We began with a nanobody modelled against a glutaredoxin from Bacillales. Every structure and binding effect here was predicted by computation, and none should be taken as an experimental result.

The target sequence: MQVKFYTRNKCHLCEKAKVILSELKSEFDFDLEEIDIDSDDKLTEFYGIMIPVVVIDGEEVQYGQIEKDFLVKRLQKKISFF

The starting nanobody: QVQLQESGGGLEQAGDSLRLSCAASGLTIGNYTMGWFRQAPGKEREFVAYIAGLLARTYYTNSVKGRFTISRDNAKNTVYLQMNSLKPEDTAVYYCARGKEVPVSDSEEDYDYWGQGTQVTVSS

In silico complex, binder last:
Amino acid sequence: MQVKFYTRNKCHLCEKAKVILSELKSEFDFDLEEIDIDSDDKLTEFYGIMIPVVVIDGEEVQYGQIEKDFLVKRLQKKISFF
Amino acid sequence: QVQLQESGGGLEQAGDSLRLSCAASGLTIGNYTMGWFRQAPGKEREFVAYIAGLLARTYYTNSVKGRFTISRDNAKNTVYLQMNSLKPEDTAVYYCARGKEVPVSDSEEDYDYWGQGTQVTVSS
């Protein structure tokens, strides 16, 4: 299971989301890839007003205000399909 | 078993409307990128439209803007293509596909599940 985290420097909501994802990584077995949207003009254009964005196995699941309880439910749902 | 199944194609007259459906089984359309492509006789398959992500962002090839609308119904696990003001040049086999990941693409190599297609024929 791969989790991608689209983020930007100097972003308070992104910092909060990063803490949440770090906690979840200790509870769930997934690969976490952190992607700076400013490294690619297409990413900046696509995600610039949405960040932070959490993507699980290619599906956007949450953006902006990242909430741990919501992600726990989504991670549990994805695991039950394995 | 993973399947995308297009339906709703048929024979129409220019100016008419037609709605295509793409029902998914064994996979979720969810907030994945979902796209419509079409292939006219003797031509390469071309991008028509996609719908993507939590905000249901849509993008259309220029020749269908203002006439076609892509939408999805996650409760029915189905993607739609509403085709209004049909023209003879819209004649093609229409395919739906699911994208490998977001952010997305009008290029077919970024899609990994494909339907078998539904024929749309528009006569003048």
């Amino acid at each position: 299971m791969q989790v991608k985290f689209y983020t930007r420097n100097k972003c308070h909501l992104c910092e909060k989301a990063k803490v949440i994802l770090s906690e979840l990584k200790s509870e769930f077995d997934f690969d976490l890839e952190e992607i700076d949207i400013d490294s690619d003009d297409k990413l900046t254009e696509f995600y610039g007003i949405m960040i932070p964005v959490v993507v699980i196995d290619g599906e956007e699941v949450q953006y902006g205000q990242i909430e741990k309880d919501f992600l726990v439910k989504r991670l549990q749902k994805k695991i039950s399909f394995f | 078993q993973v399947q995308l199944q297009e339906s709703g194609g048929g024979l129409e007259q220019a100016g008419d409307s037609l709605r295509l459906s793409c029902a998914a089984s064994g996979l979720t359309i969810g907030n994945y990128t979902m796209g419509w492509f079409r292939q006219a006789p003797g031509k390469e398959r071309e991008f028509v439209a996609y719908i993507a992500g939590l905000l249901a962002r849509t993008y259309y090839t220029n020749s269908v803007k203002g006439r076609f609308t892509i939408s999805r119904d996650n409760a029915k696990n189905t993607v739609y293509l509403q085709m209004n003001s049909l023209k003879p040049e819209d004649t093609a086999v229409y395919y739906c596909a699911r994208g490998k990941e977001v952010p997305v693409s009008d290029s077919e190599e970024d899609y990994d599940y494909w339907g078998q297609g539904t024929q749309v024929t528009v006569s003048s």

Numbering runs sequentially along each chain, not by an antibody scheme. In the binder's CDR1, N31 and Y32 met the target around E59. In CDR2, L54 lay along the target's E60–Y63 strand, L55 rested on target M50 and Y63, and R57 reached the target's helical F46. In CDR3, E101 formed a salt bridge with target K4, while V102 and P103 lay across neighbouring strands and helix.

## Round 1

We opened with N31H/Y32F/P103W. N31 had hydrogen-bonded to target E59 and E60, and Y32 to target D57 and K78, while P103 touched target Y6, L43 and F46. The trio was expected to enhance affinity and became the current lead.

W103 spread over target K42, L43, F46 and Y47. That added burial may have outweighed several lost hydrogen bonds, though no edit was isolated.

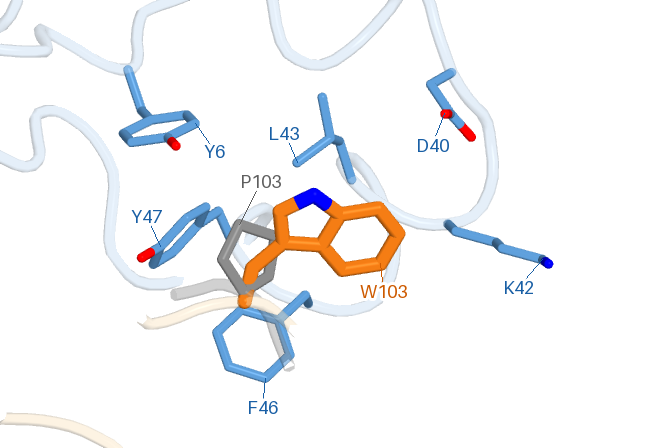
P103W near target K42, L43, F46 and Y47, with the old side chain gray, the new one orange and target residues blue. Throughout, dashed lines are the polar contacts of just the one model drawn; the description keeps to bonds found in a majority of the models.

## Round 2

Next came F32N/L54I. F32 had rested on target G58 and E59, and L54 along target E60–Y63. Predicted affinity fell sharply, and no reliable binding arrangement emerged. Losing the ring or branching closer to the backbone could each have spoiled the fit.

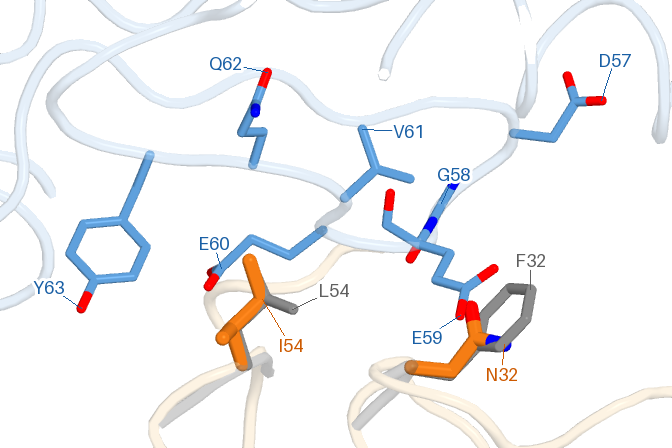
F32N and L54I along target D57 through Y63.

## Round 3

G30N/V102K changed a glycine grazing target E59 and a valine against target F46, E59 and E60. The pair was expected to reduce affinity greatly. The binder could not be placed with confidence; despite nearby glutamates, lysine may have been too long and charged for valine's spot.

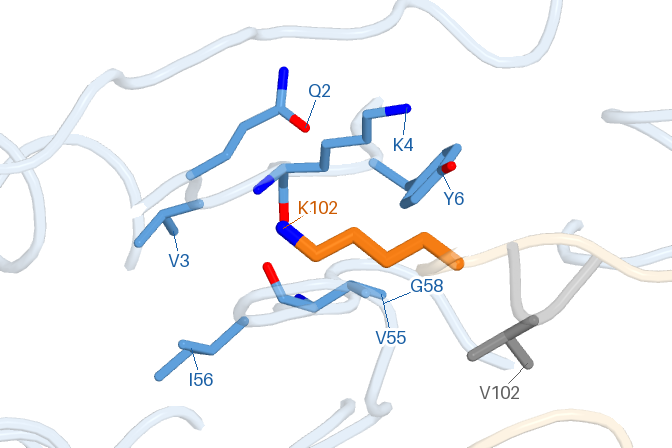
V102K near target K4, Y6 and V55.

## Round 4

With Y50W/G53Y, two residues that only brushed target F46 and E60, respectively, grew larger. A steep loss of affinity was predicted. The complex was left uncertain, perhaps because a ring crowded the space around the former glycine.

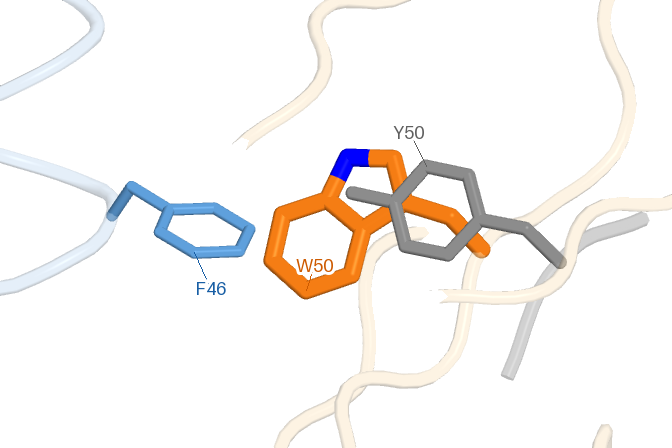
Y50W beside target F46.

## Round 5

Now consider H31Y/R57K. The backbone of H31 had hydrogen-bonded to target E59, and R57 to the backbone of target F46. These edits were expected to enhance affinity, and both joined the current lead.

Both bonds survived. Y31 added packing and a backbone-to-backbone hydrogen bond with target E60, while K57 leaned on target F46. Either closer fit could have helped.

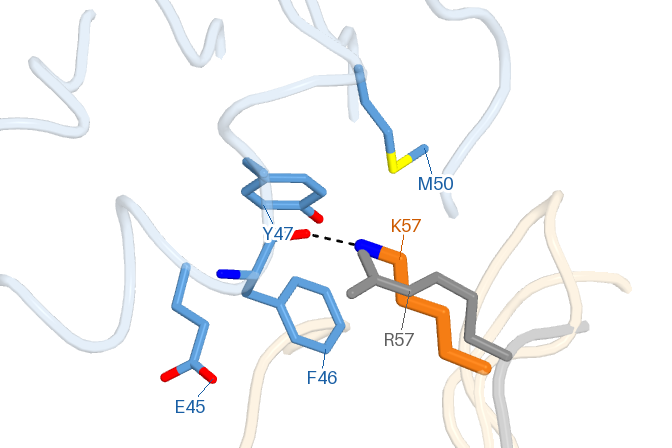
R57K near target F46, Y47 and M50.

## Round 6

F32R/K57Y replaced the ring over target G58 and E59 and the lysine at target F46. This was expected to reduce affinity severely, and no dependable complex appeared. Possibly arginine made a poor substitute for a flat ring, or tyrosine could not reach the backbone as flexible lysine had.

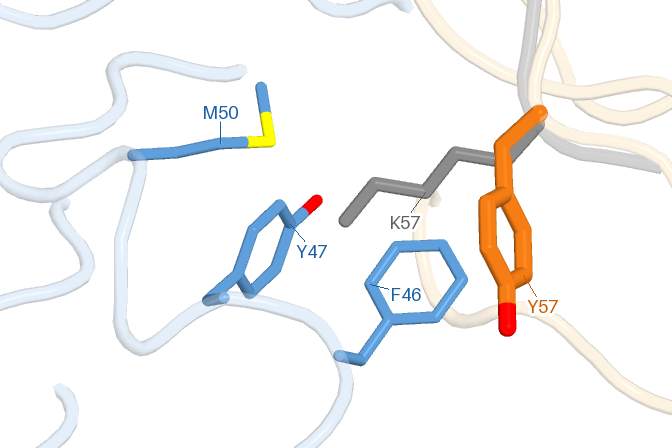
K57Y near target F46, Y47 and M50.

## Round 7

In Y31F/G53W, the tyrosine at target E59 and E60 lost its hydroxyl, and the glycine skimming E60 gained an indole. Expected affinity dropped a long way. With no trustworthy placement, crowding at binder position 53 remained only a suspicion.

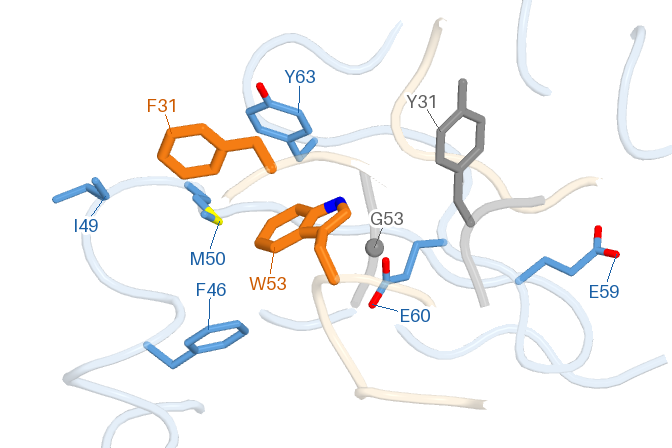
Y31F and G53W with target F46, M50, E59, E60 and Y63.

## Round 8

G53H/L55W altered that same glycine and the leucine resting on target M50 and Y63. Together they were expected to reduce affinity substantially. The binding geometry was unresolved, and either larger side chain might have overfilled the space beneath CDR2.

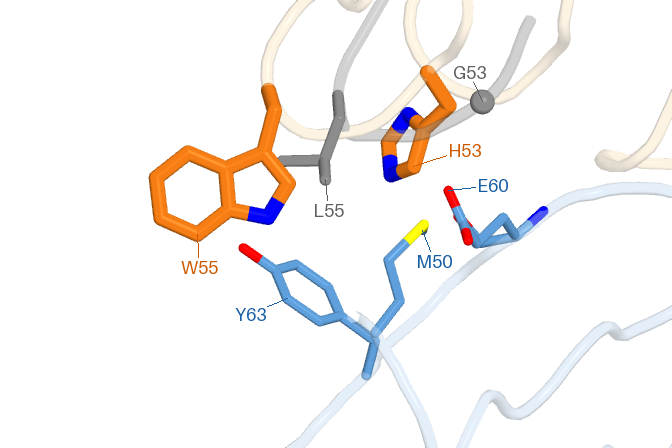
G53H and L55W near target M50, E60 and Y63.

## Round 9

What about Y31N alone? It restored the starting residue where tyrosine had bonded to target E59 and E60. The reversal was expected to reduce affinity sharply.

Asparagine still touched and hydrogen-bonded to both glutamates, but the backbone-to-backbone bond with E60 disappeared. Tyrosine may therefore have held the loop in better register with the target strand.

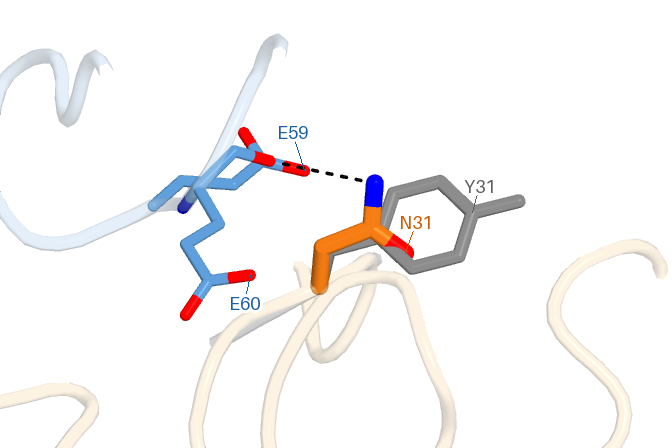
Y31N beside target E59 and E60.

## Round 10

Y50R put a charge where tyrosine had just grazed target F46. Predicted affinity was essentially unchanged, so the current lead stayed. R50 found no lasting partner, while the binder's Y59 settled against target F46. The old ring apparently contributed little that could not be replaced.

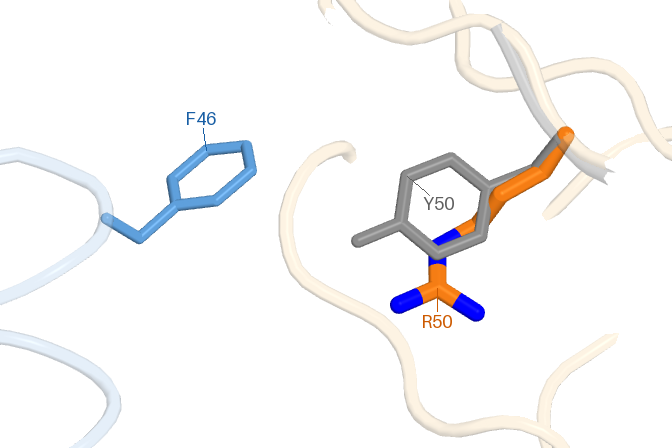
Y50R beside target F46.

## Round 11

Then came L54P/W103R. L54 had lined the target strand, its backbone bonded to E60, and W103 had covered target Y6, K42, L43, F46 and Y47. A large reduction in affinity was expected.

No convincing arrangement was found. Proline lacks a backbone NH, and arginine brought charge to a mostly nonpolar patch, so either could have been responsible.

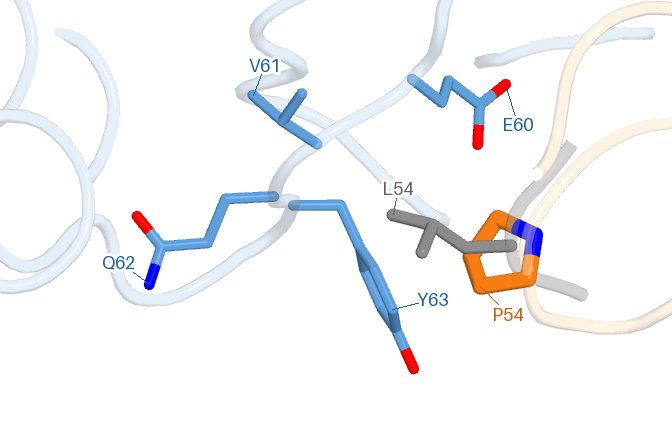
L54P along target E60, V61, Q62 and Y63.

## Round 12

F32Y/L55A/K57R changed the residues on target G58 and E59, on M50 and Y63, and on F46, respectively. The combination was expected to reduce affinity markedly.

Y32 kept the ring's contacts, but A55 only skimmed target E60 and Y63. R57 touched target F46 and M50 without the backbone bond, and binder E101 lost packing against target K4. Removing leucine's nonpolar bulk was one plausible cause.

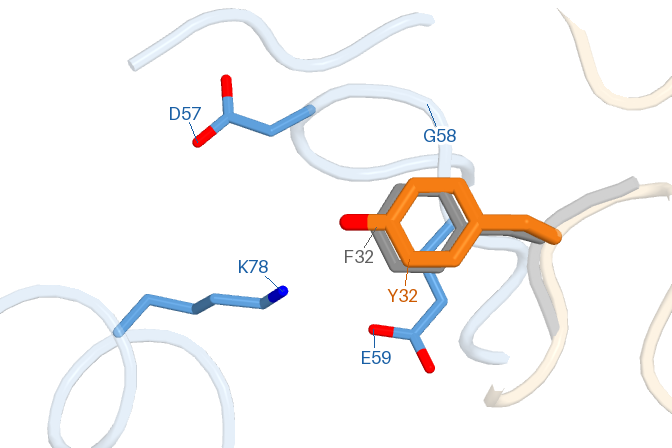
F32Y near target D57, G58, E59 and K78.

## Round 13

V102F enlarged the valine nestled among target F46, V55, E59 and E60. Modelled affinity fell steeply. Phenylalanine retained only V55, while binder Y31 and E101 lost packing on target E60 and K4. The ring was probably too large, disturbing its neighbours' fit.

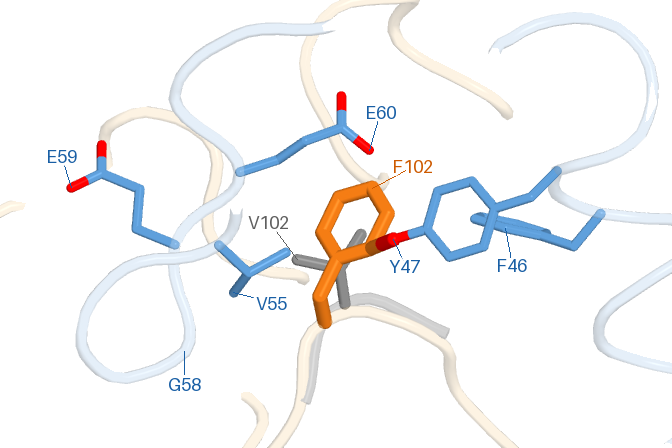
V102F among target F46, V55, E59 and E60.

## Round 14

Y31W/Y50L exchanged two tyrosines, one bonded to target E59 and E60, the other brushing target F46. This was expected to reduce affinity greatly.

W31 packed on target E59 and lost the E60 backbone bond, L50 made no stable contact, and E101 lost packing on target K4. A misaligned CDR1 would echo round 9, though leucine may have contributed.

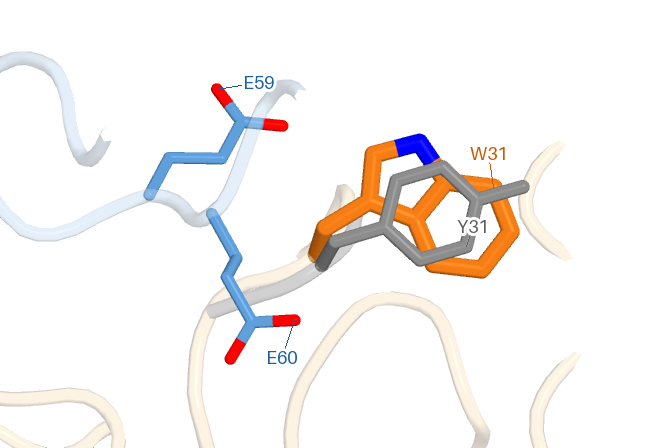
Y31W beside target E59 and E60.

## Round 15

W103F shrank the ring spanning target Y6, K42, L43, F46 and Y47. The edit was expected to enhance affinity and entered the current lead. Phenylalanine kept only K42, L43 and F46, so the contacts did not explain the gain; perhaps the smaller ring sat more comfortably against the helix.

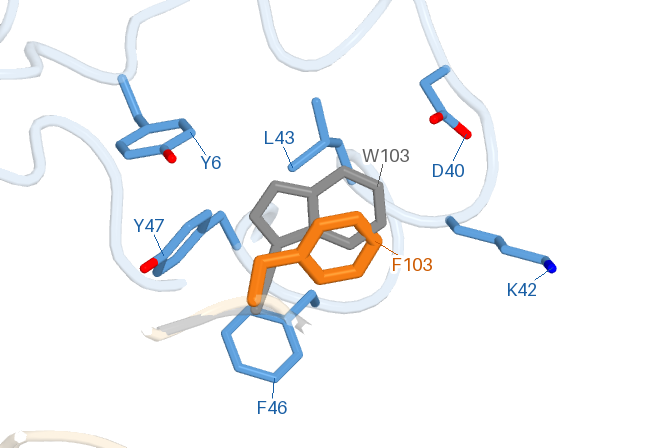
W103F near target Y6, K42, L43, F46 and Y47.

## Round 16

Y50F/E101Q/F103Y involved the light touch on target F46, the salt bridge to target K4, and the ring on target K42, L43 and F46. It was expected to reduce affinity strongly, and the current lead stood.

Both rings kept their contacts, while Q101 made only a hydrogen bond to K4. Losing the charge pair was a likely cost, though the new hydroxyl on Y103 could also have mattered.

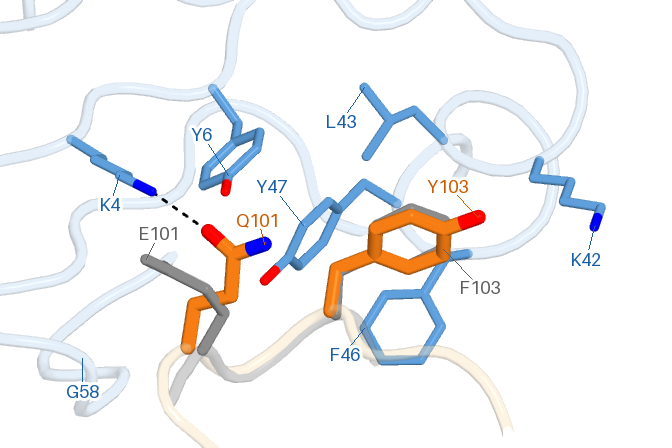
E101Q and F103Y with target K4, K42, L43 and F46.

## What the target wanted

The best design carried N31Y/Y32F/R57K/P103F. It was expected to enhance affinity greatly over the start, with moderate confidence in its modelled interface.

Its sequence: QVQLQESGGGLEQAGDSLRLSCAASGLTIGYFTMGWFRQAPGKEREFVAYIAGLLAKTYYTNSVKGRFTISRDNAKNTVYLQMNSLKPEDTAVYYCARGKEVFVSDSEEDYDYWGQGTQVTVSS

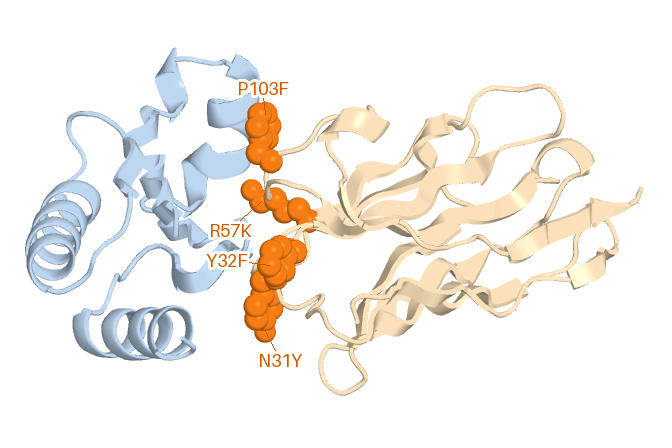
The final complex, with the target pale blue, the binder pale orange and side chains that differ from the start as orange spheres.

So what did the predictions favor? Along the target's G58–Y63 stretch, they favored binder Y31, with its backbone paired to E60, accompanied by nonpolar F32, L54 and L55. At the helix around target F46, they preferred phenylalanine to tryptophan at binder position 103, with K57 reaching the backbone. Compact V102 and negatively charged E101, opposite target K4, completed the interface.

The clearest things to avoid in the binder were asparagine at 31 and a bulky ring at 102. Enlarging G53, shortening L55, neutralising E101, replacing L54 or putting charge at 32, 102 or 103 was also disfavored, though each was tried only alongside other edits.